# A helical minibinder against a Campylobacter DUF7768 protein

The surface that this binder covers is mostly helical, with exposed phenylalanines bordered by charged side chains. It belongs to a DUF7768 domain-containing protein from an unclassified Campylobacter, and the sequence shown may be a single domain of it. All structures and effects on binding described here come from computation, with nothing measured in the laboratory.

Target: MKNVKRIYVCSPYTALKEFGDNVVRLYALKALKSANAFYADDRVELFSPVLTNMYTCEHLSHDEAMQICFAQLRSCDELFIGGELRTTFFSKGITMEYKFAKEQGVPVVFEDEIFKRFYEKEVSHAKA

Starting binder, 77 residues: MTEEERNLQLIAAYLFGEDDSALEADGSELGQILATIARLLDEAVALKRAGADDADIDETVEEFAAAIRRLWDYQDR

This is the structural model for those sequences.
Amino acid sequence: MKNVKRIYVCSPYTALKEFGDNVVRLYALKALKSANAFYADDRVELFSPVLTNMYTCEHLSHDEAMQICFAQLRSCDELFIGGELRTTFFSKGITMEYKFAKEQGVPVVFEDEIFKRFYEKEVSHAKA
Amino acid sequence: MTEEERNLQLIAAYLFGEDDSALEADGSELGQILATIARLLDEAVALKRAGADDADIDETVEEFAAAIRRLWDYQDR
Repeated sequence: MKNVKRIYVCSPYTALKEFGDNVVRLYALKALKSANAFYADDRVELFSPVLTNMYTCEHLSHDEAMQICFAQLRSCDELFIGGELRTTFFSKGITMEYKFAKEQGVPVVFEDEIFKRFYEKEVSHAKA
Repeated sequence: MTEEERNLQLIAAYLFGEDDSALEADGSELGQILATIARLLDEAVALKRAGADDADIDETVEEFAAAIRRLWDYQDR
């Protein structure tokens, strides 16, 4: 049997941190629960960059923290975009992770077709 | 209340609120942007649930994406 796939489960950080660490953790856990249900019949390791990094990267700039997340994403087999529609779409950081995954050839998996339609259009329109 | 505190209250209403009335009643640019985003997202979900043609869903999602970009531009000021 092939090895377990490692799934990068993104969730909002900067968008939520003004509301407290508990809110950030809650939404990271919601994203993990969504991924767990989505991948129920697959052999996967679910990885949360937010839960892993939030207390070890606080002294870094946003860009430095994102570079750590990008290195972690590059090592994963898939990027999973899911969770609550309003919260996920509010996050600029998740859009950056999507763009990076597309550039690096990391497959992107969407929980909901609305996510897919948005992010695929956003890359098409995401010129600076 | 500072503009920053009011903006956080509007964002909280958008993210965590039970309905969009606080956004719709607010006269600020941020309130208008968030109300627009909420409406377009609900419309896209409703169109998908109704089995609308892909073109209709995509049109609404494109308007939604433009509203999200407007939000990001607002936040970068």

The binder's helix 1 lies across target Phe19 and Phe90. Helix 3 meets target Arg86 and Phe89, while helix 4 runs along the target from Arg117 to Glu122 and also reaches Lys92. Edits are always in the binder, and each mutant is compared with the working design, the best one up to that point.

## Helix 4 and the rim of the interface

The first mutant, Glu63Arg, reverses the charge of a helix 4 residue that has no stable contact with the target. It is predicted to be neutral and is not kept. The arginine finds no partner either, which probably explains why the charge matters so little.

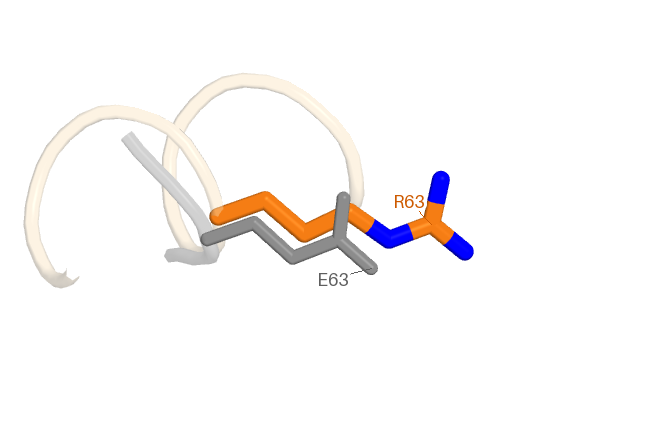
Glu63Arg, with the old side chain gray and the new one orange; target residues, blue in these close-ups, are too distant to appear. The close-ups each come from a single predicted structure, whose polar contacts are dashed; the text goes by what most predictions agree on, which may be fewer bonds.

The next mutant combines Leu8Lys, Gly27Thr and Ala65Arg. Leu8 rests against target Glu18 and Phe19, Gly27 sits in a loop with no lasting target contact, and Ala65 touches target Phe118. The combination is predicted to be beneficial, and all three edits enter the working design.

Lys8 keeps the leucine's contacts and adds a hydrogen bond to the Glu18 backbone. Arg65 lies along target Phe118 and Lys121, hydrogen-bonds to the Phe118 backbone and forms a salt bridge with target Glu122. Thr27 stays out of contact. Long basic side chains plausibly suit these rim sites because their carbon stems cover nonpolar surface while their tips reach oxygens, although no edit can be credited separately.

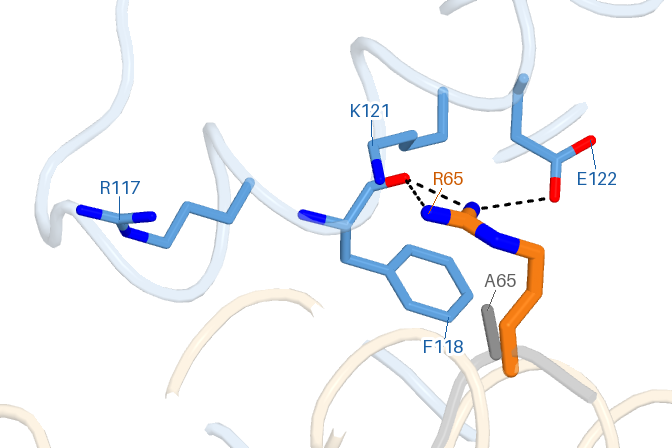
Ala65Arg beside target Arg117, Phe118, Lys121 and Glu122.

## Around target Arg86 and Phe19

Tyr14Asp replaces a helix 1 residue whose ring leans on target Arg86 and Phe90 and whose backbone hydrogen-bonds to Arg86. The predicted effect is strongly deleterious, and Tyr14 stays. The mutant has no reliable binding pose. Although aspartate can pair with arginine, it probably cannot replace the broad surface of the ring.

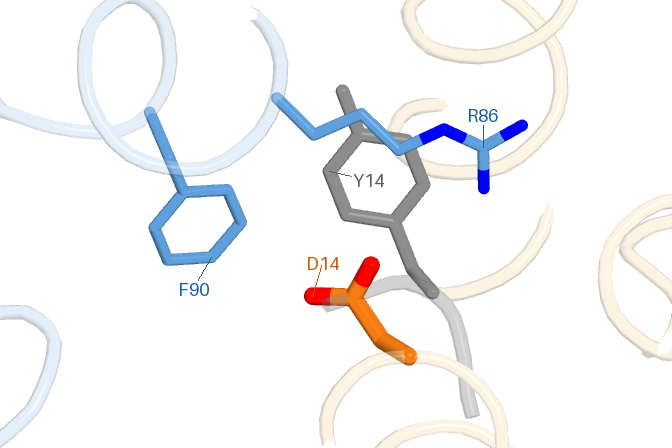
Tyr14Asp laid onto the earlier design's pose, with target Arg86 and Phe90.

Ala38Glu lengthens a helix 3 residue that only grazes target Arg86. This edit is also predicted to be strongly deleterious and is discarded. The binder can no longer be placed with confidence. Binder Asp20 and Asp42 already pair with Arg86, so another carboxylate may crowd the site and repel its neighbors.

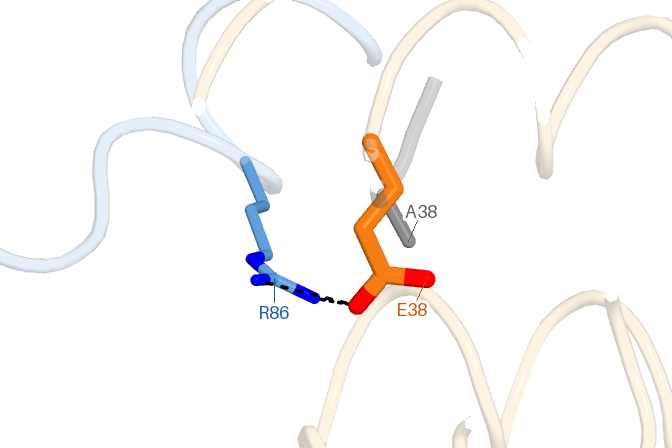
Ala38Glu near target Arg86.

Ile11Phe, Phe16Asn and Asp20Phe come together. Ile11 contacts target Phe19 and Phe90; Phe16 nestles among target Leu16, Phe19, Val23 and Tyr27; and Asp20, in a loop, forms a salt bridge with target Arg86. The prediction for the set is strongly deleterious, so none is retained.

Phe11 keeps the isoleucine's partners, but Asn16 leaves the hydrophobic patch and merely brushes Arg86, while Phe20 has no lasting contact. Binder Ala12 also loses target Phe19. Giving up both a hydrophobic anchor and a salt bridge is a likely cause, though their shares are unknown.

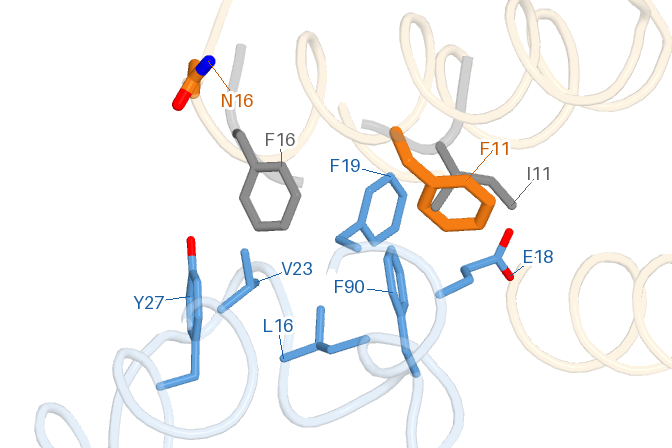
Ile11Phe and Phe16Asn with target Leu16, Glu18, Phe19, Val23, Tyr27 and Phe90.

Ala13Gln alters a helix 1 position with no persistent target contact. It is predicted to be beneficial and joins the working design. Gln13 makes no such contact either. Elsewhere, binder Arg65 gains a hydrogen bond to the backbone of target Arg117 and lies closer against Glu122, but the contacts do not reveal how the glutamine helps.

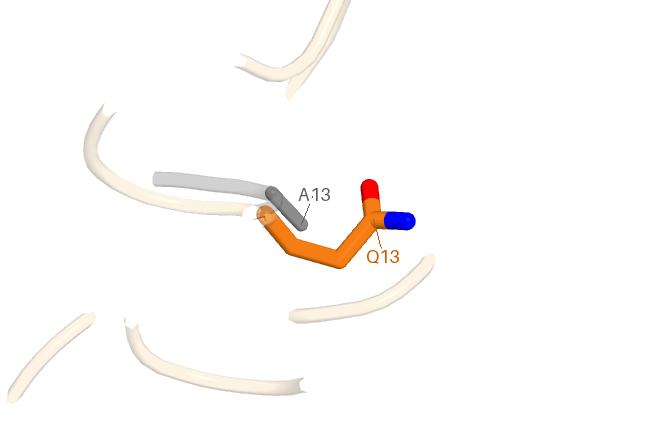
Ala13Gln, with no target residue near enough to draw.

## Target Glu18, Phe89 and Phe118

Another mutant carries Lys8Arg, Phe64Tyr and Arg65Ala. Lys8 contacts target Glu18 and Phe19, Phe64 sits against target Phe89 and Phe118, and Arg65 spans the target from Arg117 to Glu122. Together the edits are predicted to be strongly deleterious and are dropped.

Arg8 retains the hydrogen bond to the Glu18 backbone, and Tyr64 still meets both phenylalanines. Ala65 touches only Phe118, giving up the hydrogen bonds and salt bridge. That loss may contribute, as may placing a tyrosine hydroxyl in nonpolar surroundings.

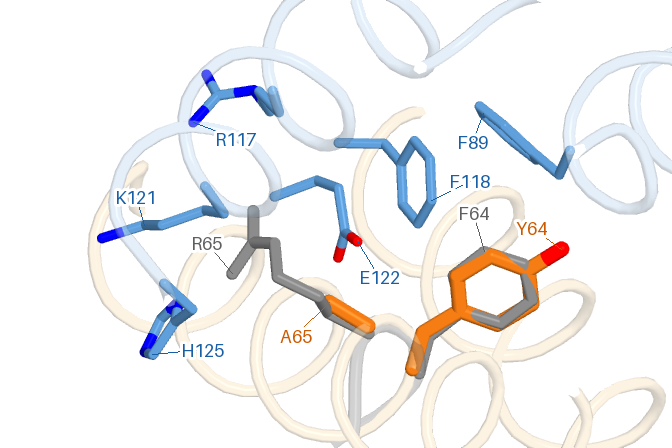
Arg65Ala and Phe64Tyr with target Phe89, Arg117, Phe118, Lys121, Glu122 and His125.

Lys8Arg and Arg65Ala are next joined by Ala46Arg, at a helix 3 position that does not engage the target. This mutant is predicted to be deleterious, though less severely, and the working design stands. Arg46 finds no partner, Arg8 lacks the hydrogen bond to target Glu18, and Ala65 again reaches only target Phe118. The comparison suggests that the shared pair is costly and that Tyr64 adds a penalty, although Arg46 could be offsetting some harm.

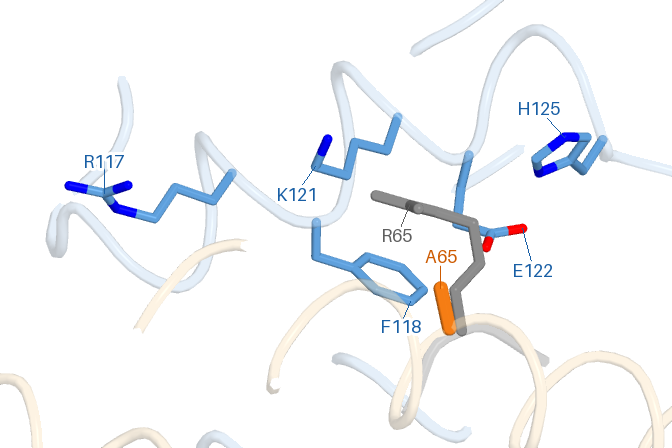
Arg65Ala beside target Arg117, Phe118, Lys121, Glu122 and His125.

Lys8Glu, Leu15Gln and Leu41Phe change the lysine beside target Glu18, a leucine touching target Thr87 and Phe90, and a helix 3 leucine set against target Leu85, Arg86 and Phe89. A strongly deleterious effect is predicted, and the edits are set aside. No dependable pose emerges. Charge repulsion at position 8, a polar group against Phe90 and excess bulk at position 41 are all possible causes.

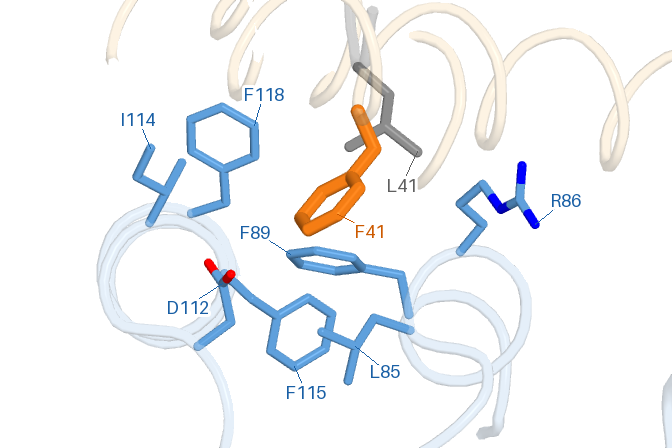
Leu41Phe among target Leu85, Arg86, Phe89, Asp112, Ile114, Phe115 and Phe118.

## Helices 3 and 4

Ile37Ala shortens a helix 3 residue that has no stable target contact. The edit is predicted to be beneficial and is carried forward. Ala37 does not contact the target either, but binder Trp72 and Gln75 now rest on target Phe90. Meanwhile, binder Tyr14 loses Phe90, Ile68 loses target Phe89, and Arg69 loses its salt bridge with target Glu122. The smaller side chain may let the helices settle differently, though this exchange of contacts does not clearly explain the gain.

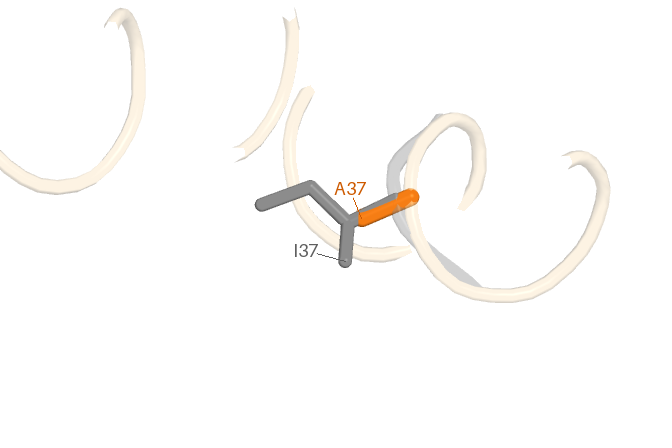
Ile37Ala, with no target residue close enough to show.

Glu59Arg reverses another helix 4 charge that has no target partner. The prediction is neutral, and Glu59 remains. Like the arginine at position 63, this one stays clear of the target and probably faces solvent.

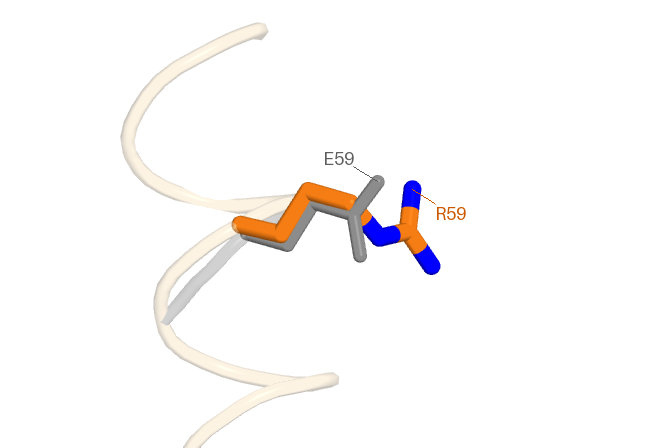
Glu59Arg, with no target residue within drawing range.

Phe64Trp enlarges the ring that meets target Phe89 and Phe118. It is predicted to be strongly deleterious and is not adopted. Trp64 touches the same residues, but binder Trp72 loses target Phe90. Taken with the Tyr64 mutant, this suggests a snug site with little tolerance for a larger or more polar ring.

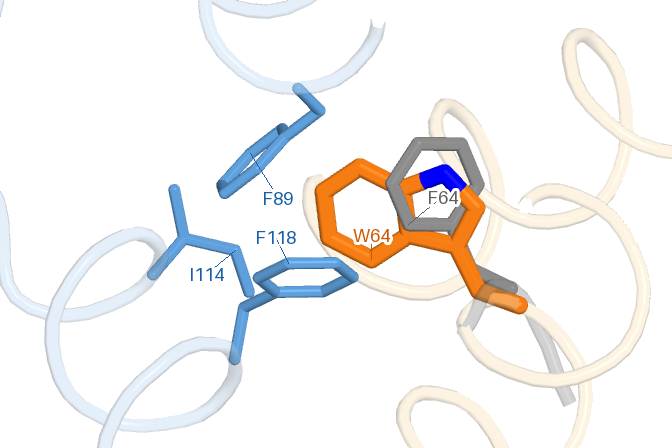
Phe64Trp with target Phe89, Ile114 and Phe118.

## The charged edges

Lys8Asp replaces the lysine that contacts target Glu18 and Phe19 and hydrogen-bonds to the Glu18 backbone. The edit is predicted to be deleterious, so Lys8 is kept. Asp8 loses those contacts and brings its negative charge close to Glu18. Both repulsion and shorter reach are likely to count against it.

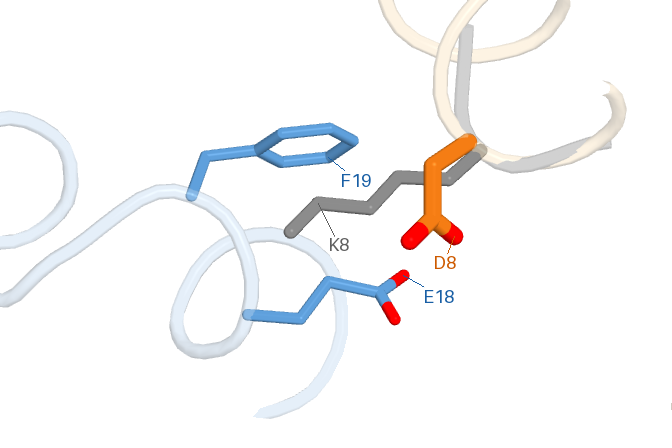
Lys8Asp beside target Glu18 and Phe19.

Ile57Tyr changes a helix 4 residue lying against target Arg117. Its predicted effect is neutral, and the working design is unchanged. Tyr57 keeps Arg117, touches target Ile114 and hydrogen-bonds to its backbone, while binder Lys48 loses Ile114. The new contacts may simply offset the lost one.

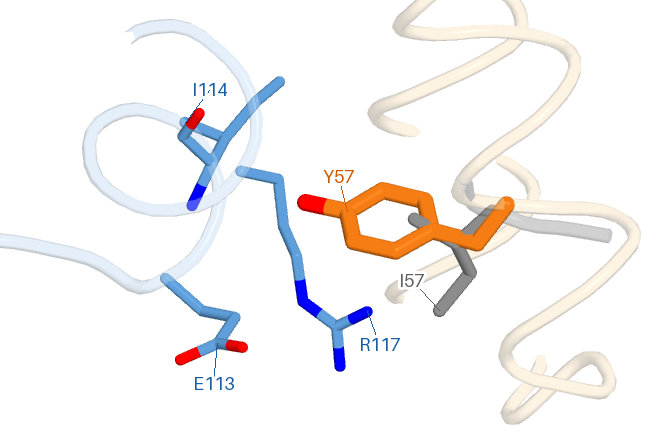
Ile57Tyr with target Glu113, Ile114 and Arg117.

Arg65Lys swaps the basic residue that lies along target Phe118 and Lys121 and pairs with target Glu122. The swap is predicted to be neutral, and arginine stays. Lys65 touches Phe118 and hydrogen-bonds to its backbone but forms no salt bridge. That particular ion pair therefore seems dispensable when a long hydrogen-bond donor remains.

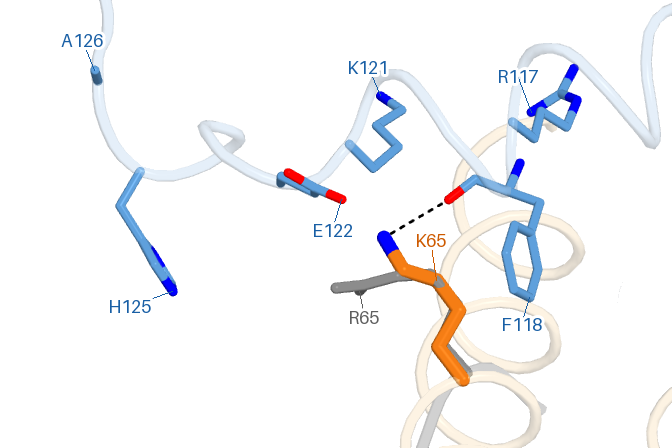
Arg65Lys with target Arg117, Phe118, Lys121, Glu122, His125 and Ala126.

Glu62Leu alters a helix 4 residue that now only skims target Lys121. It too is predicted to be neutral and is left out. Leu62 just brushes target Val123, probably covering too little surface to matter.

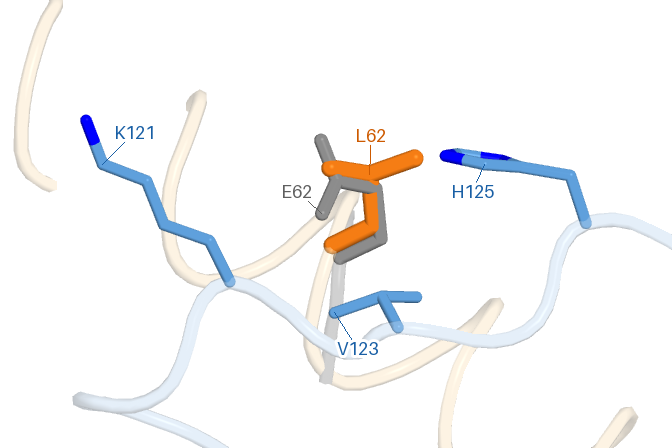
Glu62Leu near target Lys121, Val123 and His125.

Lys48Arg changes a helix 3 residue resting against target Glu113 and Ile114. A neutral effect is predicted, so the lysine remains. Arg48 keeps Ile114 and trades Glu113 for a salt bridge with target Asp112. Such an exposed ion pair may add little, since water competes for both charges.

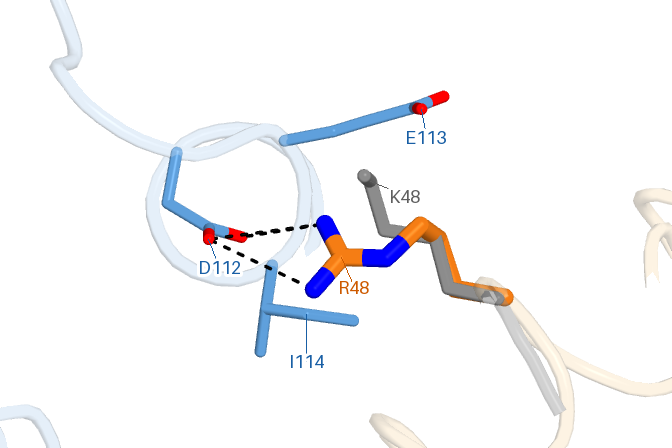
Lys48Arg beside target Asp112, Glu113 and Ile114.

## The interface as a whole

The best design overall carries Leu8Lys, Ala13Gln, Gly27Thr, Ile37Ala and Ala65Arg. It is predicted to be a large improvement on the start, with a confidently modelled interface.

Final binder: MTEEERNKQLIAQYLFGEDDSALEADTSELGQILATAARLLDEAVALKRAGADDADIDETVEEFRAAIRRLWDYQDR

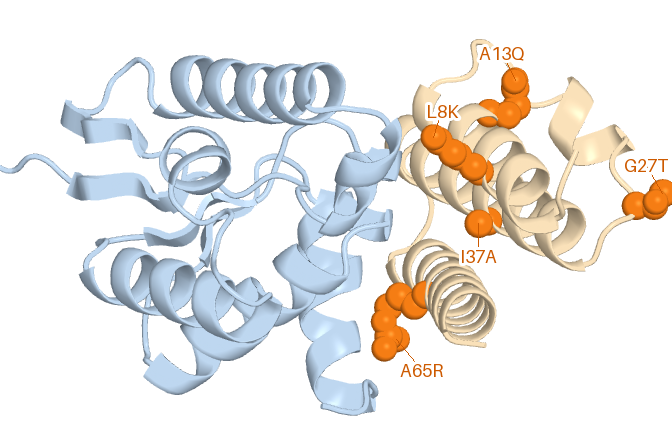
The final complex, with the target pale blue, the binder pale orange and side chains that differ from the start as orange spheres.

The predictions favor a well-fitted hydrophobic center. Binder Phe64 belongs against target Phe89 and Phe118, and Tyr14 against target Arg86; single edits at both positions are predicted to be very costly. Ile11, Leu15, Phe16 and Leu41 complete the nonpolar cover, although they change only in combined mutants, and the unedited Trp72 rests on target Phe90. Binder Asp20 and Asp42 pair with target Arg86, Asp54 and Asp58 with Arg117, and Asp76 with Lys92.

At the rim, the predictions favor lysine at binder position 8, near target Glu18, and arginine or lysine at position 65, beside target Phe118. They also favor Gln13 and a small residue at position 37, apparently for indirect reasons, while positions 48, 57, 59, 62 and 63 tolerate the edits tried. They argue against acidic residues at positions 8, 14 and 38, a larger ring at position 64, and probably polar replacements for the hydrophobic residues of helix 1.